# Reshaping a minibinder for a bacterial acetyltransferase

A lone tryptophan sits among the methionines, leucines and glutamates of this binding site. It belongs to our target, ribosomal-protein-alanine acetyltransferase from Bacillales, which faces a helical minibinder of 82 residues. Every structure and binding effect here is a computational prediction, with nothing measured in a lab.

Target sequence: MIENIDTERLRLQKMEKADAKSLLTIWSDPDVTKYMNITQFTQEEQALEMIELLEQLAKQHKAIRFSIFEKASNHIIGSCGFNMLDYDNALTEIGYDLGKEYWGKGYATEAITALIDYAFKHLKMETIAAEVDAANINSIKVLKKLNFIYQEKHNTEDTLQLYTLTKS

Starting binder: MGELSPAEQERRLGLVRPGVIPEEILEELKRRLREGHAEEVHRVLEEQLKRAARRHYRRLGVPYDPDDNPLQVIVDAAFEVA

Predicted starting complex, target first:
């Protein structure tokens, strides 16, 4: 398993328990967790528990999550990665979160671009999926900029939209 | 999940957004766990997580694997693109 991916401004580094306090700062912000499937965290133990779960899934080759470091400050500014790895179907699902002060700076686009490249070239994926709440306009803009295609949903009572990107 | 202490189980339940497991069920599971009903809570929790996983796999168009770690659905749902 790869431990880090470098971009121009970012280092995507395998998430580890030492990251818990920094990640708690991000995951305790209700504006960040609004469209995530976790509750707003209030205690470091919650972040540690999530990191431990992610470490277990990584050992099983089922998921990979990175902390996003801003190189200039060496601060953790969010997280991103592969929520699900399905090698049999050559399919992965991506996700990301950023601390609110880092929105609007192109960081999400930069991080997700690096994950796309890694998924296609190193993980040999054919399809990358992202599920996003229809009201999450900012994340939808990122997906569209990166040429993800909206897939018509089968359940009209679900506010989640599925976007996919296929290897060209 | 079967090897987690009751306190660890309660912390894992506390990570879950109500939409993944119905809120009334989630709160009842937390209460039952504190009352010492850990085996019952584990069984119901696993059933609820498997239901969520089947819905997620269906949306993605991939076959559900019943041998997958049922806690993975928390991660799948918790880190959607934001």
């Amino acid at each position: 398993m790869i431990e880090n991916i470098d971009t121009e401004r970012l280092r995507l580094q395998k998430m580890e328990k030492a990251d818990a306090k920094s990640l708690l700062t991000i995951w305790s912000d209700p504006d960040v967790t609004k469209y995530m499937n976790i509750t707003q965290f209030t205690q470091e133990e919650q972040a540690l528990e999530m990191i431990e779960l992610l470490e277990q899934l990584a050992k099983q080759h089922k998921a990979i999550r990175f902390s996003i470091f801003e190189k200039a400050s060496n601060h953790i500014i969010g997280s991103c990665g592969f929520n699900m790895l399905d090698y049999d179907n050559a399919l992965t699902e991506i996700g990301y979160d950023l601390g609110k002060e880092y929105w609007g700076k192109g960081y999400a686009t930069e991080a997700i671009t690096a994950l796309i490249d890694y998924a296609f070239k190193h993980l040999k994926m054919e399809t990358i999926a992202a599920e996003v709440d229809a009201a999450n306009i900012n994340s939808i803009k990122v997906l569209k900029k990166l040429n993800f295609i909206y897939q018509e949903k089968h359940n009209t009572e679900d506010t989640l939209q599925l976007y996919t990107l296929t290897k060209s | 999940m079967g090897e987690l202490s009751p306190a660890e189980q309660e912390r894992r339940l506390g990570l879950v957004r109500p939409g993944v497991i119905p809120e009334e069920i989630l709160e009842e599971l937390k209460r039952r766990l504190r009352e010492g009903h850990a085996e019952e809570v584990h069984r119901v929790l696993e059933e609820q997580l498997k239901r969520a996983a089947r819905r997620h796999y269906r949306r993605l168009g991939v076959p559900y694997d019943p041998d997958d770690n049922p806690l993975q659905v928390i991660v799948d749902a918790a880190f959607e693109v934001a």

Each mutant is built on, and compared with, the best design so far, called the parent. Changes are always made in the binder.

## Isoleucine in place of Phe79

Phe79, in the binder's C-terminal tail, nestles among the target's Trp27, Met36, Met50, Leu54 and Arg65, while its backbone hydrogen-bonds to target Asn83. Isoleucine here is predicted to weaken binding, and the mutant has no reliable docked position. Although still hydrophobic, a smaller, branched side chain probably cannot fill the space as a flat ring does.

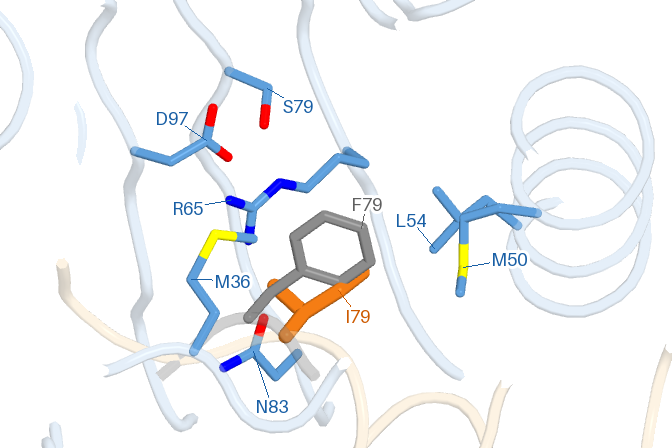
Isoleucine (orange) in place of Phe79 (gray), with target residues including Met36, Met50, Leu54 and Arg65 in blue. Only one of the repeated predictions is pictured each time, with dashes for its possible hydrogen bonds; the text follows the consensus of the predictions, so the two can differ.

## Valine in place of Leu15

On helix 1, Leu15 rests against the target's Phe41, Gln46, Glu49 and Met50 and shares a backbone hydrogen bond with its Thr39. With valine, computed binding goes down. The binder's placement becomes uncertain, perhaps because valine has less reach and suits a helix less well.

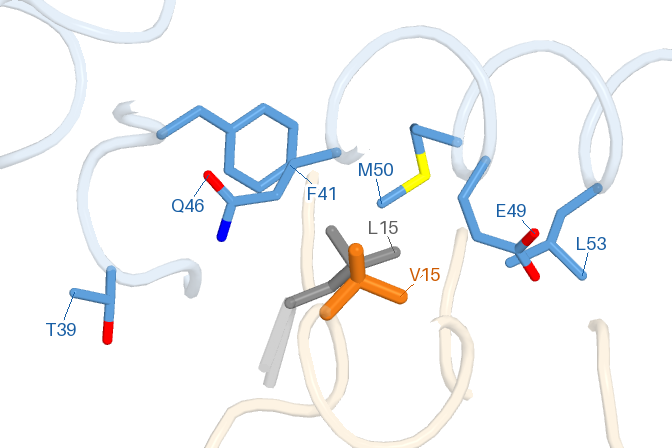
Valine in place of Leu15, near target Phe41, Gln46, Glu49 and Met50.

## Valine in place of Leu71

Leu71, on helix 4, leans on target Leu53. The valine mutant ranks lower and gives no trustworthy arrangement to inspect. Shortening the side chain may loosen the hydrophobic contact between the binder and target helices.

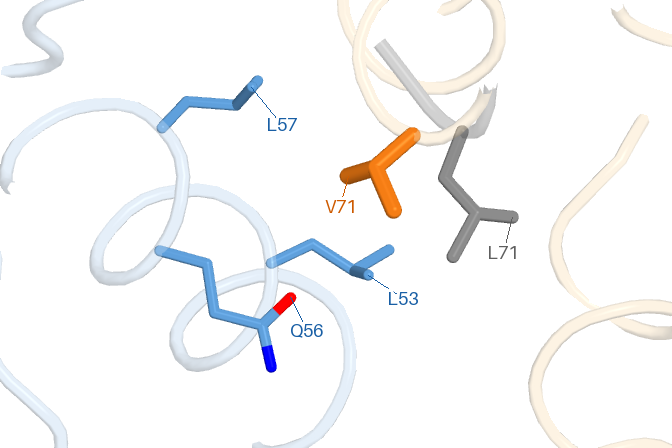
Valine in place of Leu71, beside target Leu53, Gln56 and Leu57.

## Tyrosine in place of Gly14

Gly14, in helix 1, only grazes target Thr39 and Gln46. Tyrosine leaves predicted binding about the same, so the parent stays. The new residue merely brushes Thr39, suggesting that its bulk finds no pocket to fill.

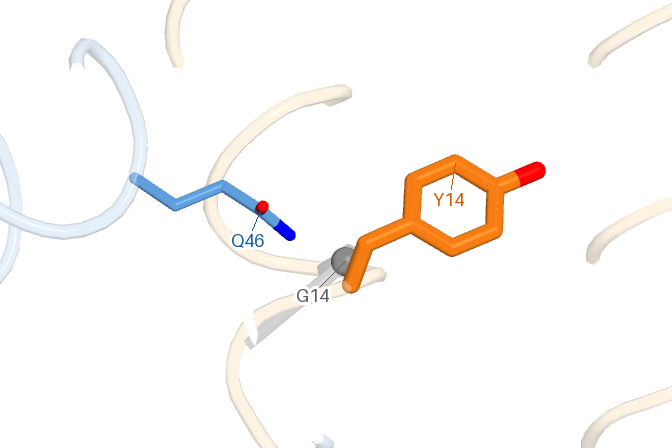
Tyrosine in place of Gly14, with target Gln46.

## Proline in place of Leu60

Leu60, in helix 3, lies just within reach of the target's Met84, Leu91, Glu93, Ala129 and Leu162. Proline is predicted to weaken binding, and no dependable complex emerges. It lacks the backbone NH used in helical hydrogen bonds, so a disturbed helix is a plausible cause.

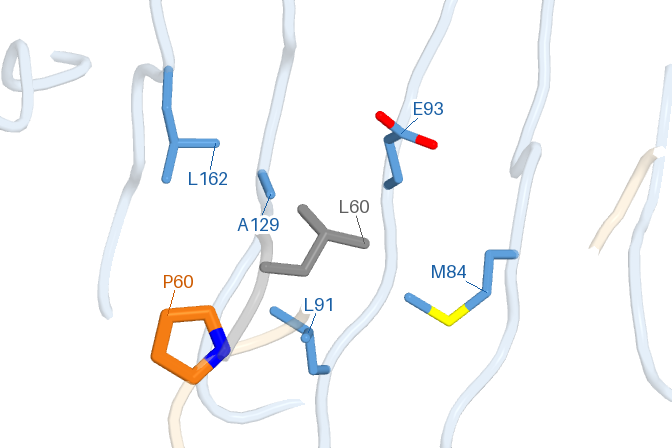
Proline in place of Leu60, laid onto the parent's pose near target Met84, Leu91 and Glu93.

## Arginine in place of Glu80

The tail's Glu80 touches target Leu160 and Glu131, putting negative charges close together. Computed binding goes up with arginine, and this mutant becomes the parent.

Arg80 touches the same residues, so the likely benefit is relief of repulsion, though no salt bridge appears. Elsewhere, binder Leu60 settles against target Met84 and Leu91, while binder Ala77 and Ala78 lose backbone hydrogen bonds to target Asn37.

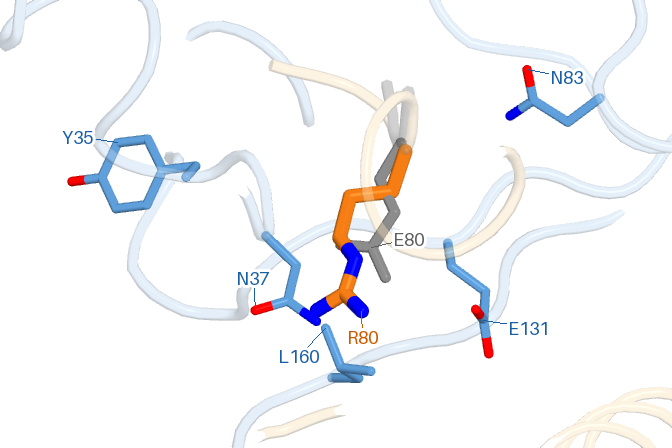
Arginine in place of Glu80, with target Asn37, Glu131 and Leu160.

## Isoleucine in place of Arg12

Arg12, on helix 1, lies against target Glu49 and Leu53 and forms a salt bridge with the glutamate. Isoleucine is predicted to strengthen binding greatly, and the change is carried forward.

Ile12 makes no lasting contact with the target, and neighboring Arg11 also loses its salt bridge to Glu49. Binder Leu15 trades target Phe41 for Leu53, and binder His56 meets target Met84. Helix 1 may sit better without the long arginine, but the contacts do not readily explain so large a gain.

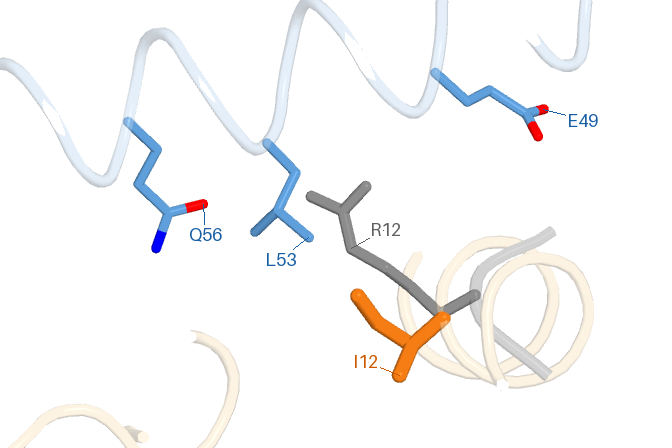
Isoleucine in place of Arg12, with target Glu49, Leu53 and Gln56.

## Leucine in place of Gln72

From helix 4, Gln72 touches target Leu57 and Met84 and hydrogen-bonds to the backbone of target Asn83. The leucine mutant ranks about level with the parent and is set aside. It keeps the packing and adds target Lys62, which may offset the lost hydrogen bond.

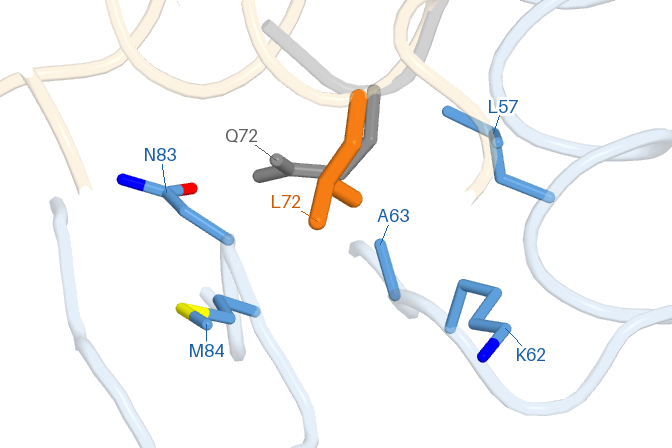
Leucine in place of Gln72, among target Leu57, Lys62, Asn83 and Met84.

## Leucine in place of Ile74

Ile74, also on helix 4, presses against target Leu53. Swapping it for its isomer, leucine, lowers computed binding. Leu74 still touches Leu53, so the contacts offer no explanation, though the different branching may fit less snugly.

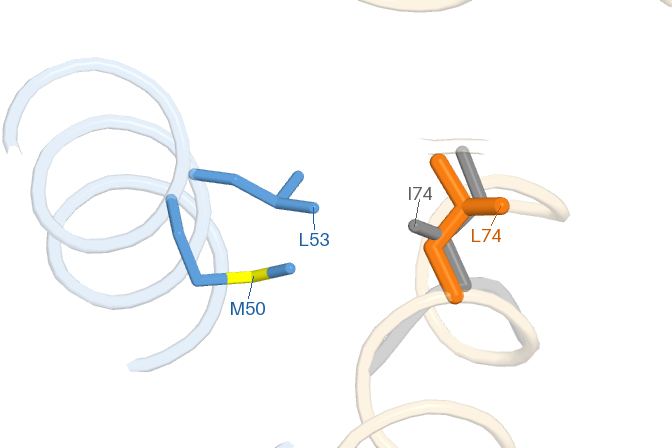
Leucine in place of Ile74, beside target Met50 and Leu53.

## Asparagine in place of Pro18, threonine in place of Asp76

This mutant puts asparagine at loop position 18 and threonine at position 76 of helix 4. In the parent, Pro18 has no persistent target contact, and Asp76 sits near the like charges of target Glu93 and Glu131. The pair ranks far lower, and neither change is kept.

Asn18 touches target Gln46 and makes a backbone hydrogen bond to it, while Thr76 rests on target Asn83. Meanwhile, binder Leu15 loses target Met50 and Leu53. Removing proline may loosen the loop, or threonine may strain the helix, but the effects cannot be separated here.

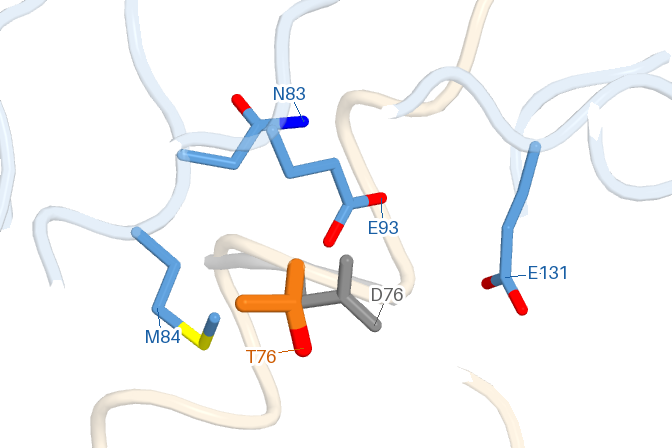
Threonine in place of Asp76, with target Asn83, Met84, Glu93 and Glu131.

## Serine in place of Asp76

Now Asp76, still facing target Glu93 and Glu131, changes alone to serine. Predicted binding strengthens, making this the new parent. Ser76 hydrogen-bonds to Glu93, so a small neutral donor apparently turns repulsion into attraction. Threonine also removes the charge, which suggests that the preceding drop comes from its branching, from Asn18, or from both.

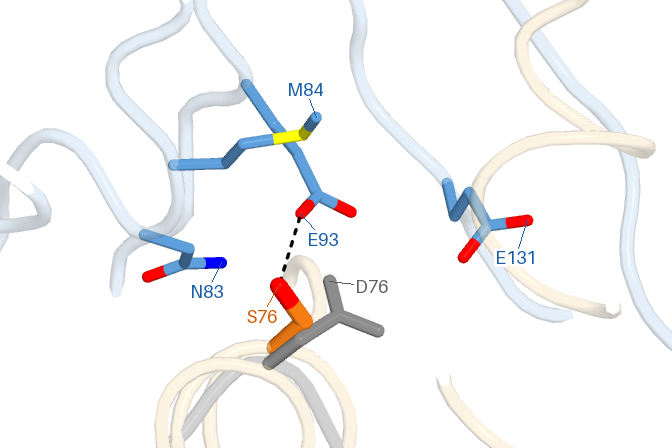
Serine in place of Asp76, with target Asn83, Met84, Glu93 and Glu131.

## Asparagine in place of Phe79

In this parent, Phe79 still occupies the pocket lined by target Trp27, Met36, Met50, Leu54 and Arg65. Asparagine sends computed binding down. The binder shifts, with Asn79 touching target Tyr96 and hydrogen-bonding to its backbone, and binder Leu15 leaving target Met50 and Leu53. As with isoleucine, the likely cost is losing a ring that fills a largely hydrophobic pocket.

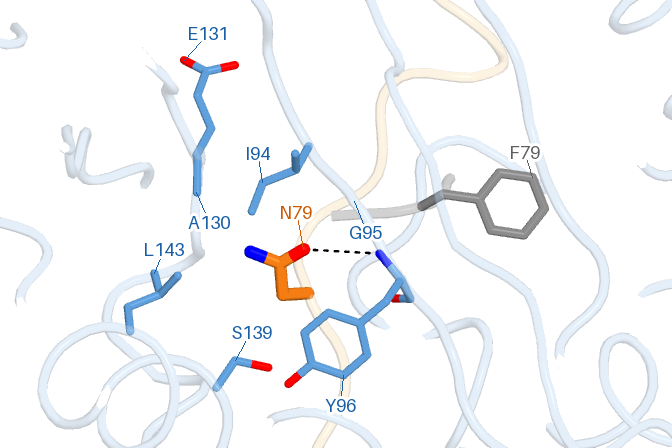
Asparagine in place of Phe79, with the parent laid onto the new pose near target Gly95, Tyr96 and Glu131.

## Threonine in place of Pro63

Pro63, in the loop between helices 3 and 4, skims target Asn89. Threonine makes little difference to predicted binding and is not retained. Thr63 finds no regular partner, as might be expected at the edge of an interface.

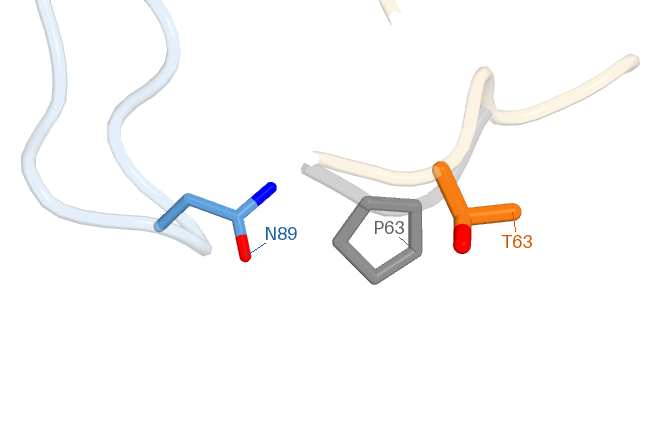
Threonine in place of Pro63, near target Asn89.

## Tyrosine in place of Asp68

In the same loop, Asp68 forms a salt bridge with target Lys62. Computed binding holds roughly steady with tyrosine, so the parent stands. Tyr68 hardly reaches the lysine, while binder Tyr57 gains a hydrogen bond to target Asp86, and binder Leu60 and Val62 meet target Leu91. The bridge may be worth little, or these contacts may compensate.

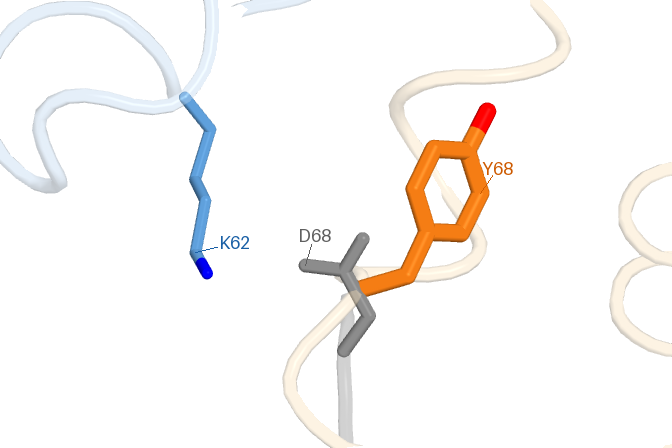
Tyrosine in place of Asp68, near target Lys62.

## Proline in place of Arg17, glutamate in place of Arg58

Proline replaces Arg17, a loop residue lying along target Asn37 and Ile38, and glutamate replaces Arg58, a helix 3 residue without a stable target contact. Together they are predicted to strengthen binding, and both pass into the parent.

Pro17 touches Asn37. Its neighbor Pro18 now lies against Asn37 and Ile38, with a backbone hydrogen bond to the asparagine. Consecutive prolines may stiffen the loop in a suitable shape, although this mutant alone cannot assign the credit.

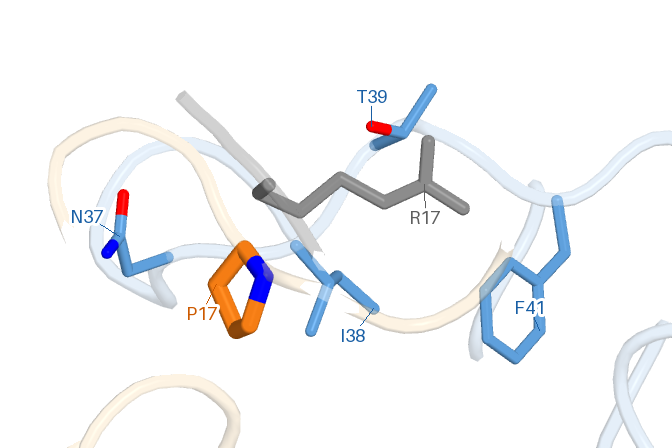
Proline in place of Arg17, beside target Asn37, Ile38, Thr39 and Phe41.

## Arginine in place of Glu58

Glu58, which has no consistent partner on the target, returns to arginine while Pro17 remains. The mutant ranks about the same, so the parent keeps glutamate. Arg58 does not engage the target either, and the tie points to Pro17 as the source of the preceding gain.

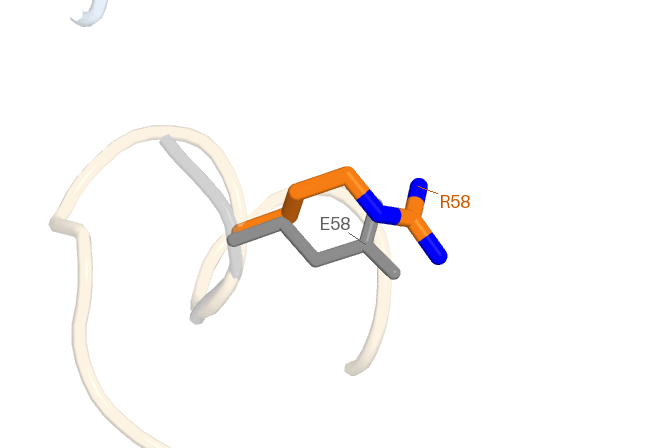
Arginine in place of Glu58, with no target residue close enough to draw.

## The resulting design

The best design carries Ile12, Pro17, Glu58, Ser76 and Arg80. It ranks far higher than the start, and its interface is predicted with confidence.

Final binder: MGELSPAEQERILGLVPPGVIPEEILEELKRRLREGHAEEVHRVLEEQLKRAARRHYERLGVPYDPDDNPLQVIVSAAFRVA

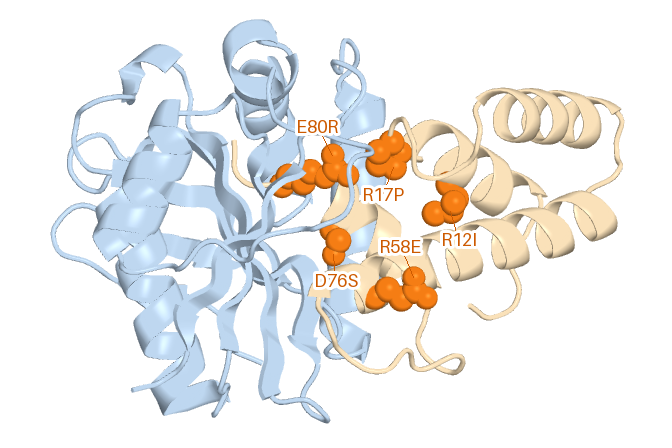
The whole final complex, with the target pale blue, the binder pale orange and side chains that differ from the start as orange spheres.

## What this target wants from a binder

The predictions favor well-fitted hydrophobic side chains at the heart of the interface: phenylalanine at binder position 79 for the pocket around target Trp27, and Leu15, Leu71 and Ile74 around target Leu53. Smaller or differently branched replacements rank lower, as does polar asparagine at 79.

Near the target's Glu93 and Glu131, they favor removing negative charge, with a small hydrogen-bond donor, serine, at binder position 76 and arginine at 80. They also prefer isoleucine to arginine at 12, and prolines at 17 and 18 alongside target Asn37 and Ile38.

Binder positions 14, 58, 63, 68 and 72 tolerate the changes tried, and the salt bridges to target Glu49 and Lys62 appear dispensable. The predictions argue against trimming the hydrophobic anchors, putting proline at 60 in helix 3, or pointing acidic side chains at the target's Glu93 and Glu131.